Reading a nanobody interface on an HTH cro/C1-type domain

The surface this nanobody covers is a patch of helices and connecting loops, where aromatic and aliphatic side chains lie among charged ones. It belongs to the target, an HTH cro/C1-type domain-containing protein.

Target sequence: MRTRIKEFRARHDLTQVDLTRMVNVRRETIVFLEKGEYNPPLKLAAKISYQFHEPIEVVFLFDSDELH

Starting nanobody: QVQLVESGGGLVQAGASLRLSCAASGSISEVFILAAGWYRQAPGKQRELVAAIGGGGRYTNYADSVKGRFTISRDRAKNMVYLQMNSLKPEDTAVYYCNFEYYTEEGVEESWGQGTQVTVSS

Folding the sequences together gives this model.
């Protein structure tokens, strides 16, 4: 999985620390999410996307081979 | 509900190595692990990140002061997290804490161990 979390954070003038406060995770978790460490729990992905006013599929990008 | 027990601390000379272990138990196999890591706190200082590893085990993150000397790893089958500490310096003296952050139906939760003392003499 790839994410556009860093891009959308920048558009909204949000730091990683700001995002951690909004979704109640540690900074390391945001770092790993931005790197694409794993497919996050759906509700967590939804909460992050909600802060950017974007649909989940705009922020969290599955590679086509992940869906088979 | 996730319980953590650290071990492996002690008193060593500068330049020595130590390996810290963190055993996770309880509901650890029922949760989505977001991250695991080691933090340390020296007297009169705030707790600081030492090393973290992602829940998928793909990415790691290290404090600049320990890069090249410390290595974080996991044994996912045994629910263990390790910190290999090489070339220890007196400034590494601290209480080292294990942390897991995980996702449950209640949301994001975290657990801390009670800490293990590492003392490096010159």
């Amino acid at each position: 999985m790839r994410t556009r979390i860093k891009e959308f954070r920048a558009r909204h003038d949000l730091t990683q620390v700001d995002l951690t406060r909004m979704v109640n995770v540690r900074r390391e978790t945001i770092v790993f999410l931005e790197k694409g460490e794993y497919n996050p729990p759906l509700k967590l992905a939804a909460k992050i996307s909600y802060q950017f006013h974007e649909p989940i599929e705009v922020v969290f990008l599955f590679d086509s081979d992940e869906l088979h | 509900q996730v319980q953590l027990v650290e071990s492996g601390g002690g008193l060593v000379q500068a330049g020595a190595s130590l390996r810290l272990s963190c055993a996770a138990s309880g509901s650890i196999s029922e949760v989505f692990i977001l991250a695991a890591g080691w933090y340390r706190q020296a007297p009169g200082k705030q707790r600081e990140l030492v090393a973290a590893i992602g829940g998928g085990g793909r990415y790691t993150n290290y404090a600049d002061s320990v890069k090249g000397r410390f290595t974080i790893s996991r044994d996912r089958a045994k629910n263990m997290v390790y910190l290999q500490m090489n070339s220890l310096k007196p400034e590494d003296t601290a209480v080292y804490y294990c942390n897991f952050e995980y996702y449950t139906e209640e949301g994001v939760e975290e657990s801390w161990g009670q800490g293990t003392q590492v003392t490096v003499s010159s």

All structures and outcomes here are computed, not measured, with each effect inferred by comparing predicted interfaces. Residues are numbered sequentially along each chain, without an antibody numbering scheme. Each mutant is built on the best design so far, the incumbent, and compared with it. Replacements are always in the binder.

How would A52P and G56P, both in CDR2, change the interaction with the target? Prediction: they would weaken it. Proline 52 rests against target E28 and F32 as alanine did, while proline 56 trades a backbone hydrogen bond to target E37 for packing on E37 and Y38. Binder R58 and N99 gain polar contacts, but Y39, G55 and N61 lose contacts. Proline's missing amide hydrogen may matter, though neither replacement can be blamed alone.

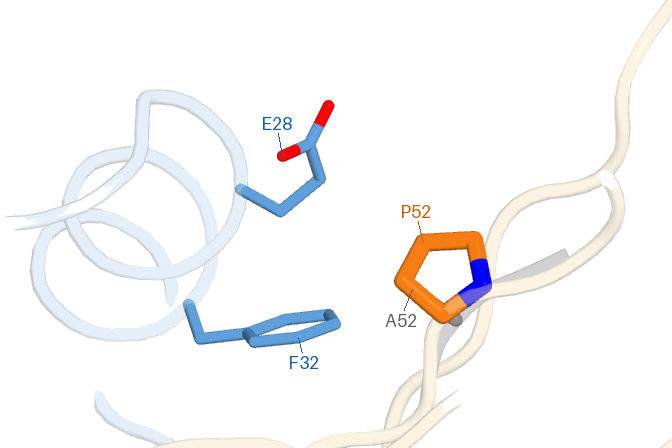
A52P beside target E28 and F32, with the old side chain gray, the new one orange and target residues blue. Dashes in these pictures mark polar contacts in a single prediction; the description keeps to bonds found in a majority of the models.

Would you expect G107D, in CDR3, to destabilise the complex? Prediction: yes, it is likely destabilised. The glycine has no steady contact, whereas aspartate forms a salt bridge with target K47, and binder E106 gains a backbone hydrogen bond to target K43. These gains do not explain the loss; perhaps the loop needs glycine's flexibility.

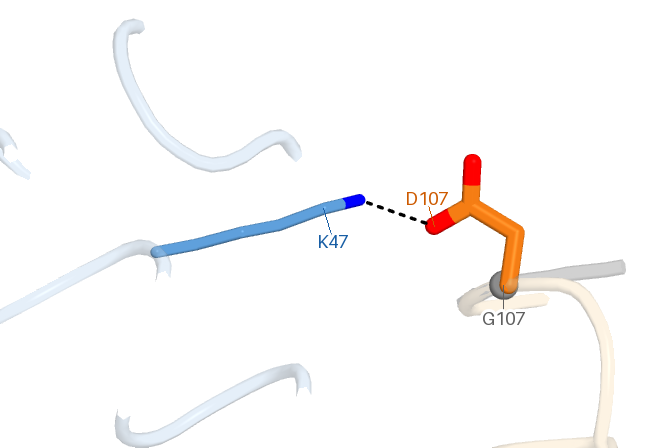
G107D shown with target K47.

How does the CDR2 mutant G55Y compare with the incumbent in affinity? Prediction: it falls far short. The backbone of G55 hydrogen-bonds to target E37, and with tyrosine here no reliable binding arrangement emerges. The loop may lack room for a ring, or need a bend that glycine adopts easily.

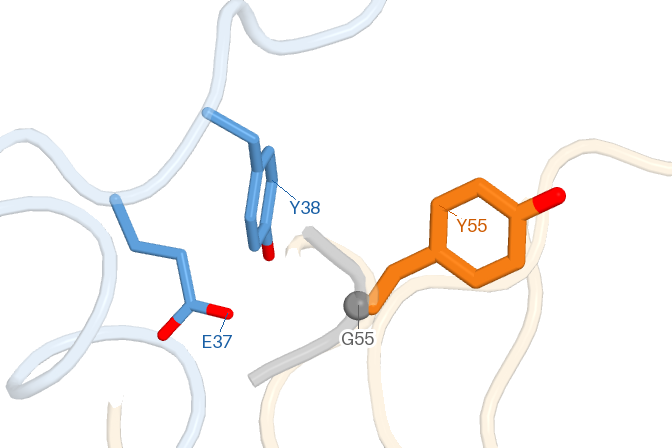
G55Y near target E37 and Y38.

Is L34I, in CDR1, a gain or a loss for binding? Prediction: seemingly a large loss. Leucine nestles against target T29, Y38 and L44, and its backbone hydrogen-bonds to Y38. The mutant cannot be placed on the target with confidence. Isoleucine is equally hydrophobic but branches nearer the backbone, which suggests that shape matters here.

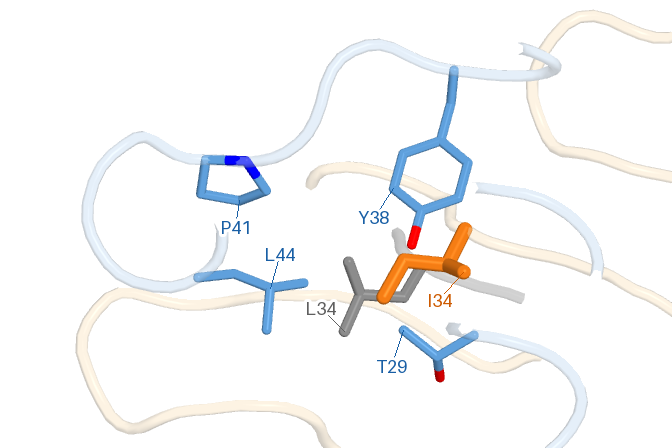
L34I among target T29, Y38, P41 and L44.

What would G54D, in CDR2, do to the interaction? Prediction: it would weaken it greatly. The glycine only grazes target F32 and E37, yet the mutant has no dependable modelled complex. Aspartate may crowd the loop or bring negative charge too near E37.

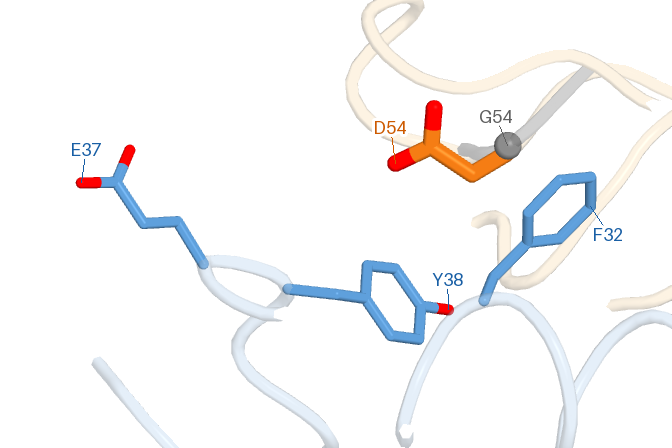
G54D near target F32, E37 and Y38.

Would F32A in CDR1, together with I53D in CDR2, destabilise the complex? Prediction: yes, severely. The binder's F32 lies against target Y38 and P41, while I53 just brushes the target's own F32. The mutant finds no convincing fit. Losing an aromatic contact or charging a hydrophobic position could each be responsible.

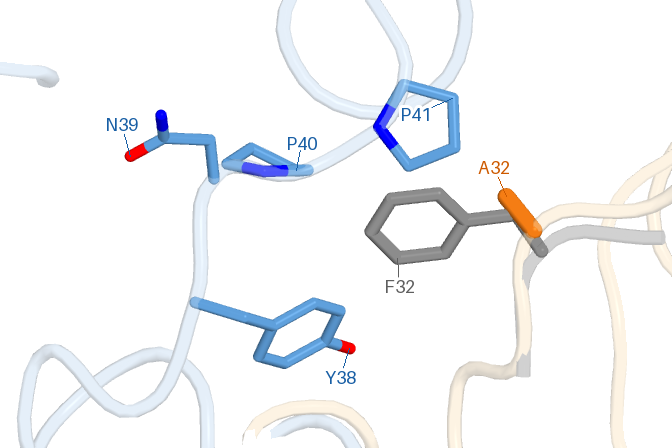
Binder F32A with target Y38, N39, P40 and P41.

How does a mutant with A52S in CDR2 and Y103E in CDR3 compare in affinity? Prediction: it falls well below the incumbent. A52 sits against target E28 and F32, and Y103 covers target P41 and L44. With both replaced, the docking becomes uncertain. Glutamate seems a poor cover for a nonpolar patch, but its effect cannot be separated from the serine's.

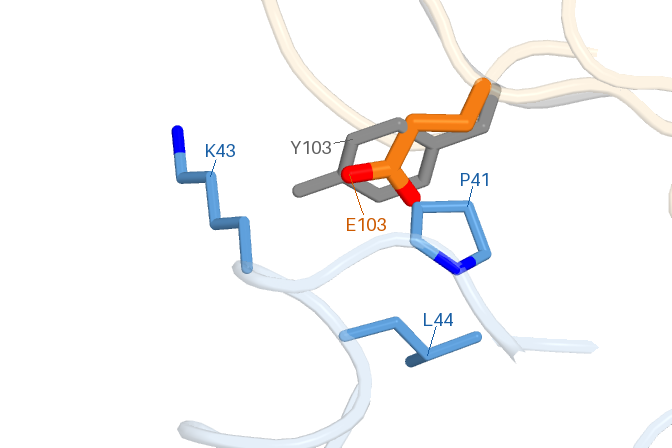
Y103E beside target P41, K43 and L44.

Would you call Y59D, in CDR2, a gain or a loss for binding? Prediction: seemingly a loss. Tyrosine lies along target F32, K35 and E37. Aspartate still touches all three, but backbone hydrogen bonds to E37 disappear from both this position and binder G55. The new carboxylate sits close to that of E37, so repulsion is a likely cause.

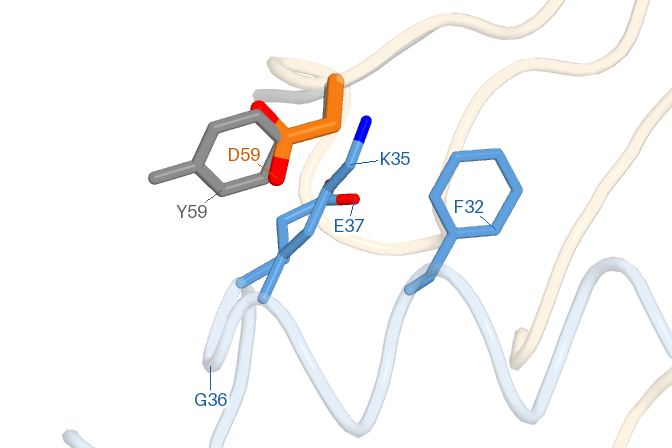
Y59D with target F32, K35, G36 and E37.

How would L34F in CDR1 and N61Y in CDR2 change the interaction? Prediction: they would weaken it sharply. L34 fits against target T29, Y38 and L44, and N61 touches target F32. With rings at both positions, no credible arrangement is found. Crowding is plausible, and L34I already suggests sensitivity at 34, but either replacement could be at fault.

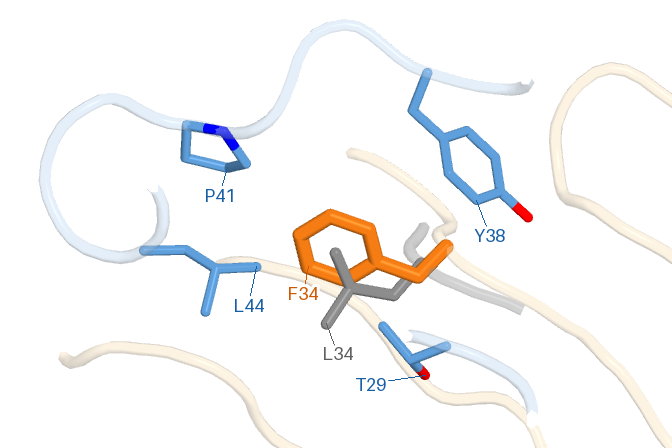
L34F among target T29, Y38, P41 and L44.

Would you expect V108A, in CDR3, to destabilise the complex? Prediction: no, it is likely stabilised. Alanine stays against target V25, as valine did, while binder G55 loses its hydrogen bond to target E37. The contacts offer no clear reason for the improvement. This mutant becomes the incumbent.

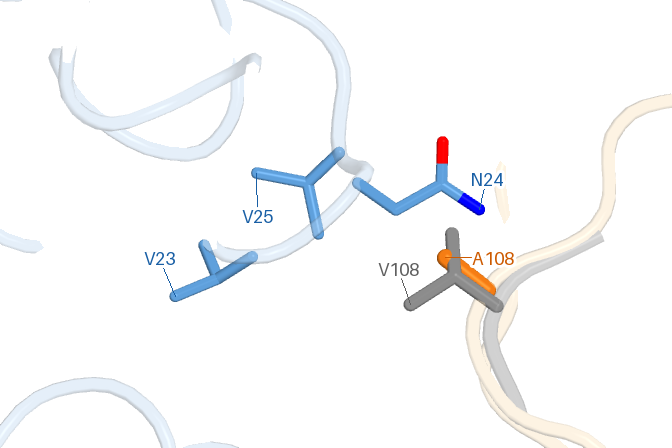
V108A beside target V23, N24 and V25.

Where does the CDR3 mutant E110D stand in affinity? Prediction: it matches the incumbent closely. Both glutamate and the shorter aspartate form a salt bridge with target R26, so charge appears to matter more than reach. The incumbent keeps E110.

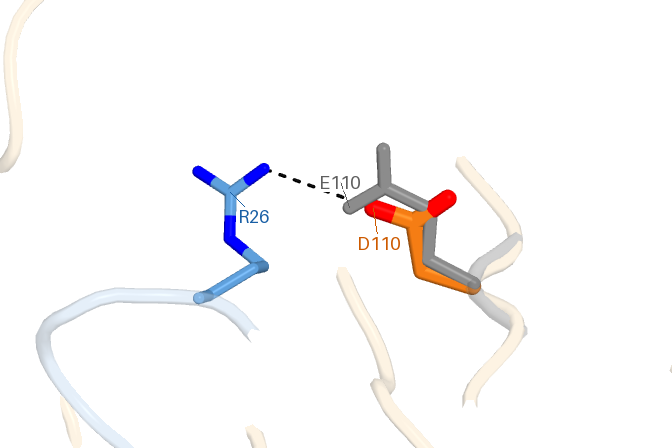
E110D shown with target R26.

Is G56Y, in CDR2, a gain or a loss for binding? Prediction: seemingly neither. Tyrosine retains the backbone hydrogen bond to target E37 and adds packing against target Y38, and binder G55 regains its bond to E37. There is apparently room for this ring, but no net benefit, so glycine stays.

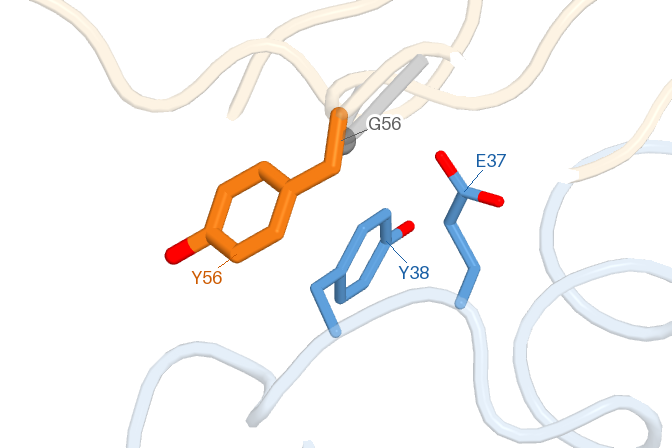
G56Y near target E37 and Y38.

How would N99T, in CDR3, change the interaction? Prediction: it would strengthen it. Asparagine hardly reaches target R26, whereas threonine both hydrogen-bonds to it and packs against it. Binder E110 also settles against R26, although framework L49 loses contact with target E28. A compact side chain with a hydroxyl and a methyl seems to suit arginine's polar tip and nonpolar stem. N99T joins V108A in the incumbent.

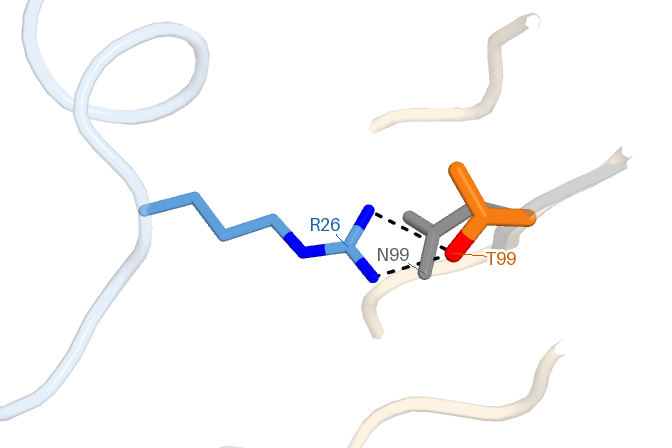
N99T shown with target R26.

Would L34Q in CDR1, paired with N61Y in CDR2, destabilise the complex? Prediction: yes, to a large degree. In the incumbent, L34 contacts target T29 and Y38, and N61 contacts target F32. The mutant yields no trustworthy placement. Glutamine may be too polar for leucine's site, but N61Y, never tested alone, could also account for the result.

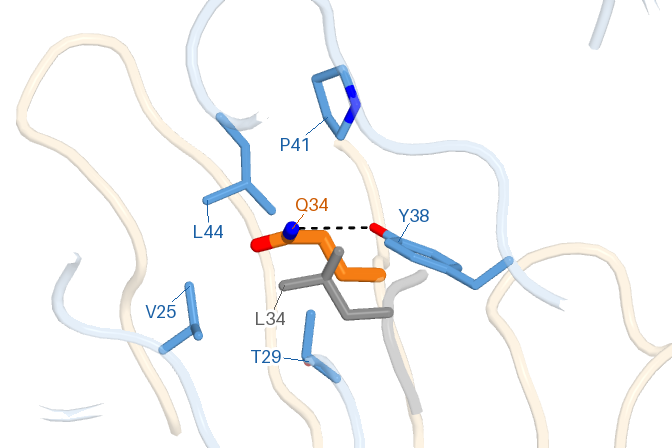
L34Q among target V25, T29, Y38, P41 and L44.

How does a mutant with I33L in CDR1 and A108T in CDR3 compare in affinity? Prediction: it outperforms the incumbent. Position 33 only skims target Y38 with either residue. Alanine 108 is by now in faint contact with target N24 and V25, whereas threonine packs against both and hydrogen-bonds to the N24 backbone. Framework W112 loses its contact with target R26. The threonine is the more visible explanation, but the pair shares the credit, and both are carried forward.

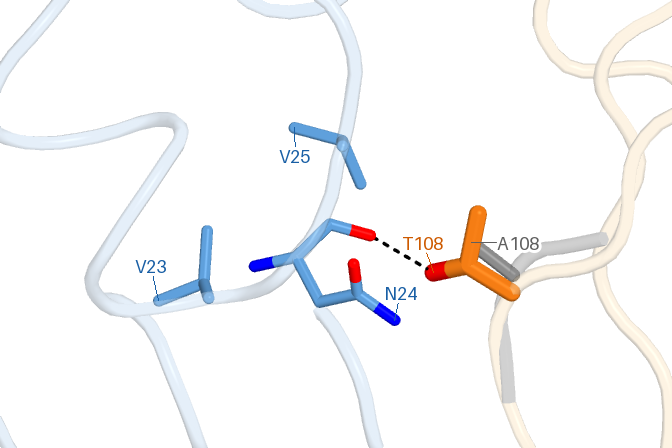
A108T beside target V23, N24 and V25.

Would E101D, in CDR3, be a gain or a loss for binding? Prediction: seemingly a heavy loss. Glutamate lies against target V25 and R26 and hydrogen-bonds to the R26 backbone and to T29. Aspartate leaves the complex without a well-defined arrangement. It keeps the charge but is one carbon shorter, probably too short to reach those partners.

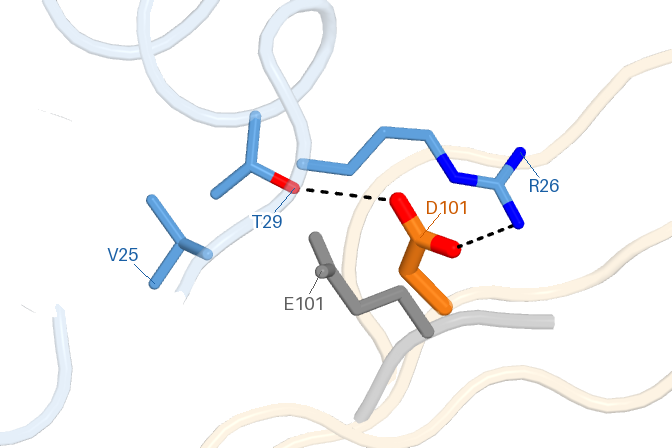
E101D with target V25, R26 and T29.

What would G56F, in CDR2, do to the interaction? Prediction: it would weaken it. Phenylalanine keeps the backbone hydrogen bond to target E37 and packs against E37 and Y38. Binder G55 gains a hydrogen bond to E37, and Y59 one to the backbone of target K35. The contacts do not explain the decline, or why tyrosine was neutral in an earlier incumbent. Glycine stays.

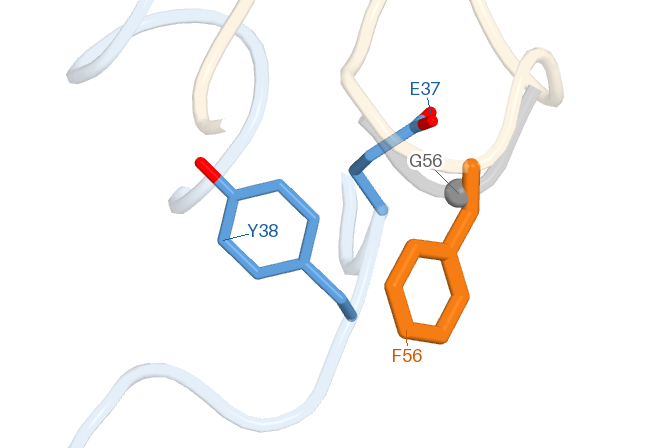
G56F near target E37 and Y38.

The best design overall carries I33L, N99T and V108T, the last reached by way of alanine. It is predicted to bind far better than the starting nanobody, with a confidently modelled interface.

Final nanobody: QVQLVESGGGLVQAGASLRLSCAASGSISEVFLLAAGWYRQAPGKQRELVAAIGGGGRYTNYADSVKGRFTISRDRAKNMVYLQMNSLKPEDTAVYYCTFEYYTEEGTEESWGQGTQVTVSS

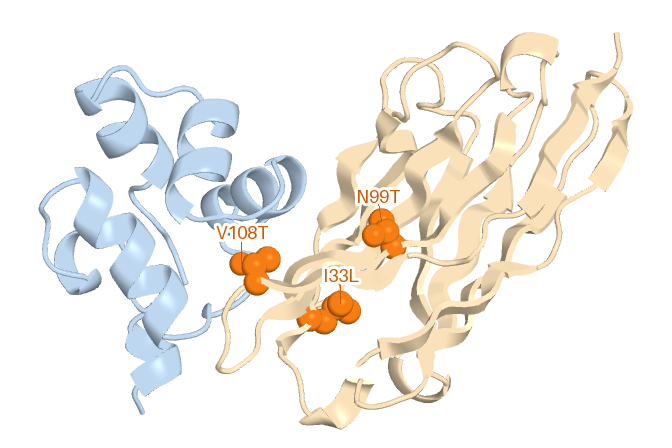
The whole final complex, with the target pale blue, the binder pale orange and side chains that differ from the start as orange spheres.

What does this target want from a binder? Around target R26 and T29, the predictions favor threonine at binder 99, the full reach of glutamate at 101 and an acid of either length at 110. Beside target N24 and V25, they favor alanine over valine at 108, and threonine further still, at least in company with L33.

On the nonpolar surface around target Y38, P41 and L44, they favor keeping leucine at binder 34, where even isoleucine fares badly. The rings of binder F32 and Y103 also look worth keeping, as do A52 and N61 against target F32, though these four were only changed in pairs. Framework Y39 supplies a hydrogen bond to target E28.

Target E37 is held largely by the backbone of CDR2. Here the predictions favor glycines at 54 and 55, glycine or tyrosine at 56 and tyrosine at 59. They argue against acids near E37, a ring at 55 and reliance on added contacts alone, since the salt bridge from 107 and the phenylalanine packing at 56 both come with weaker predicted binding.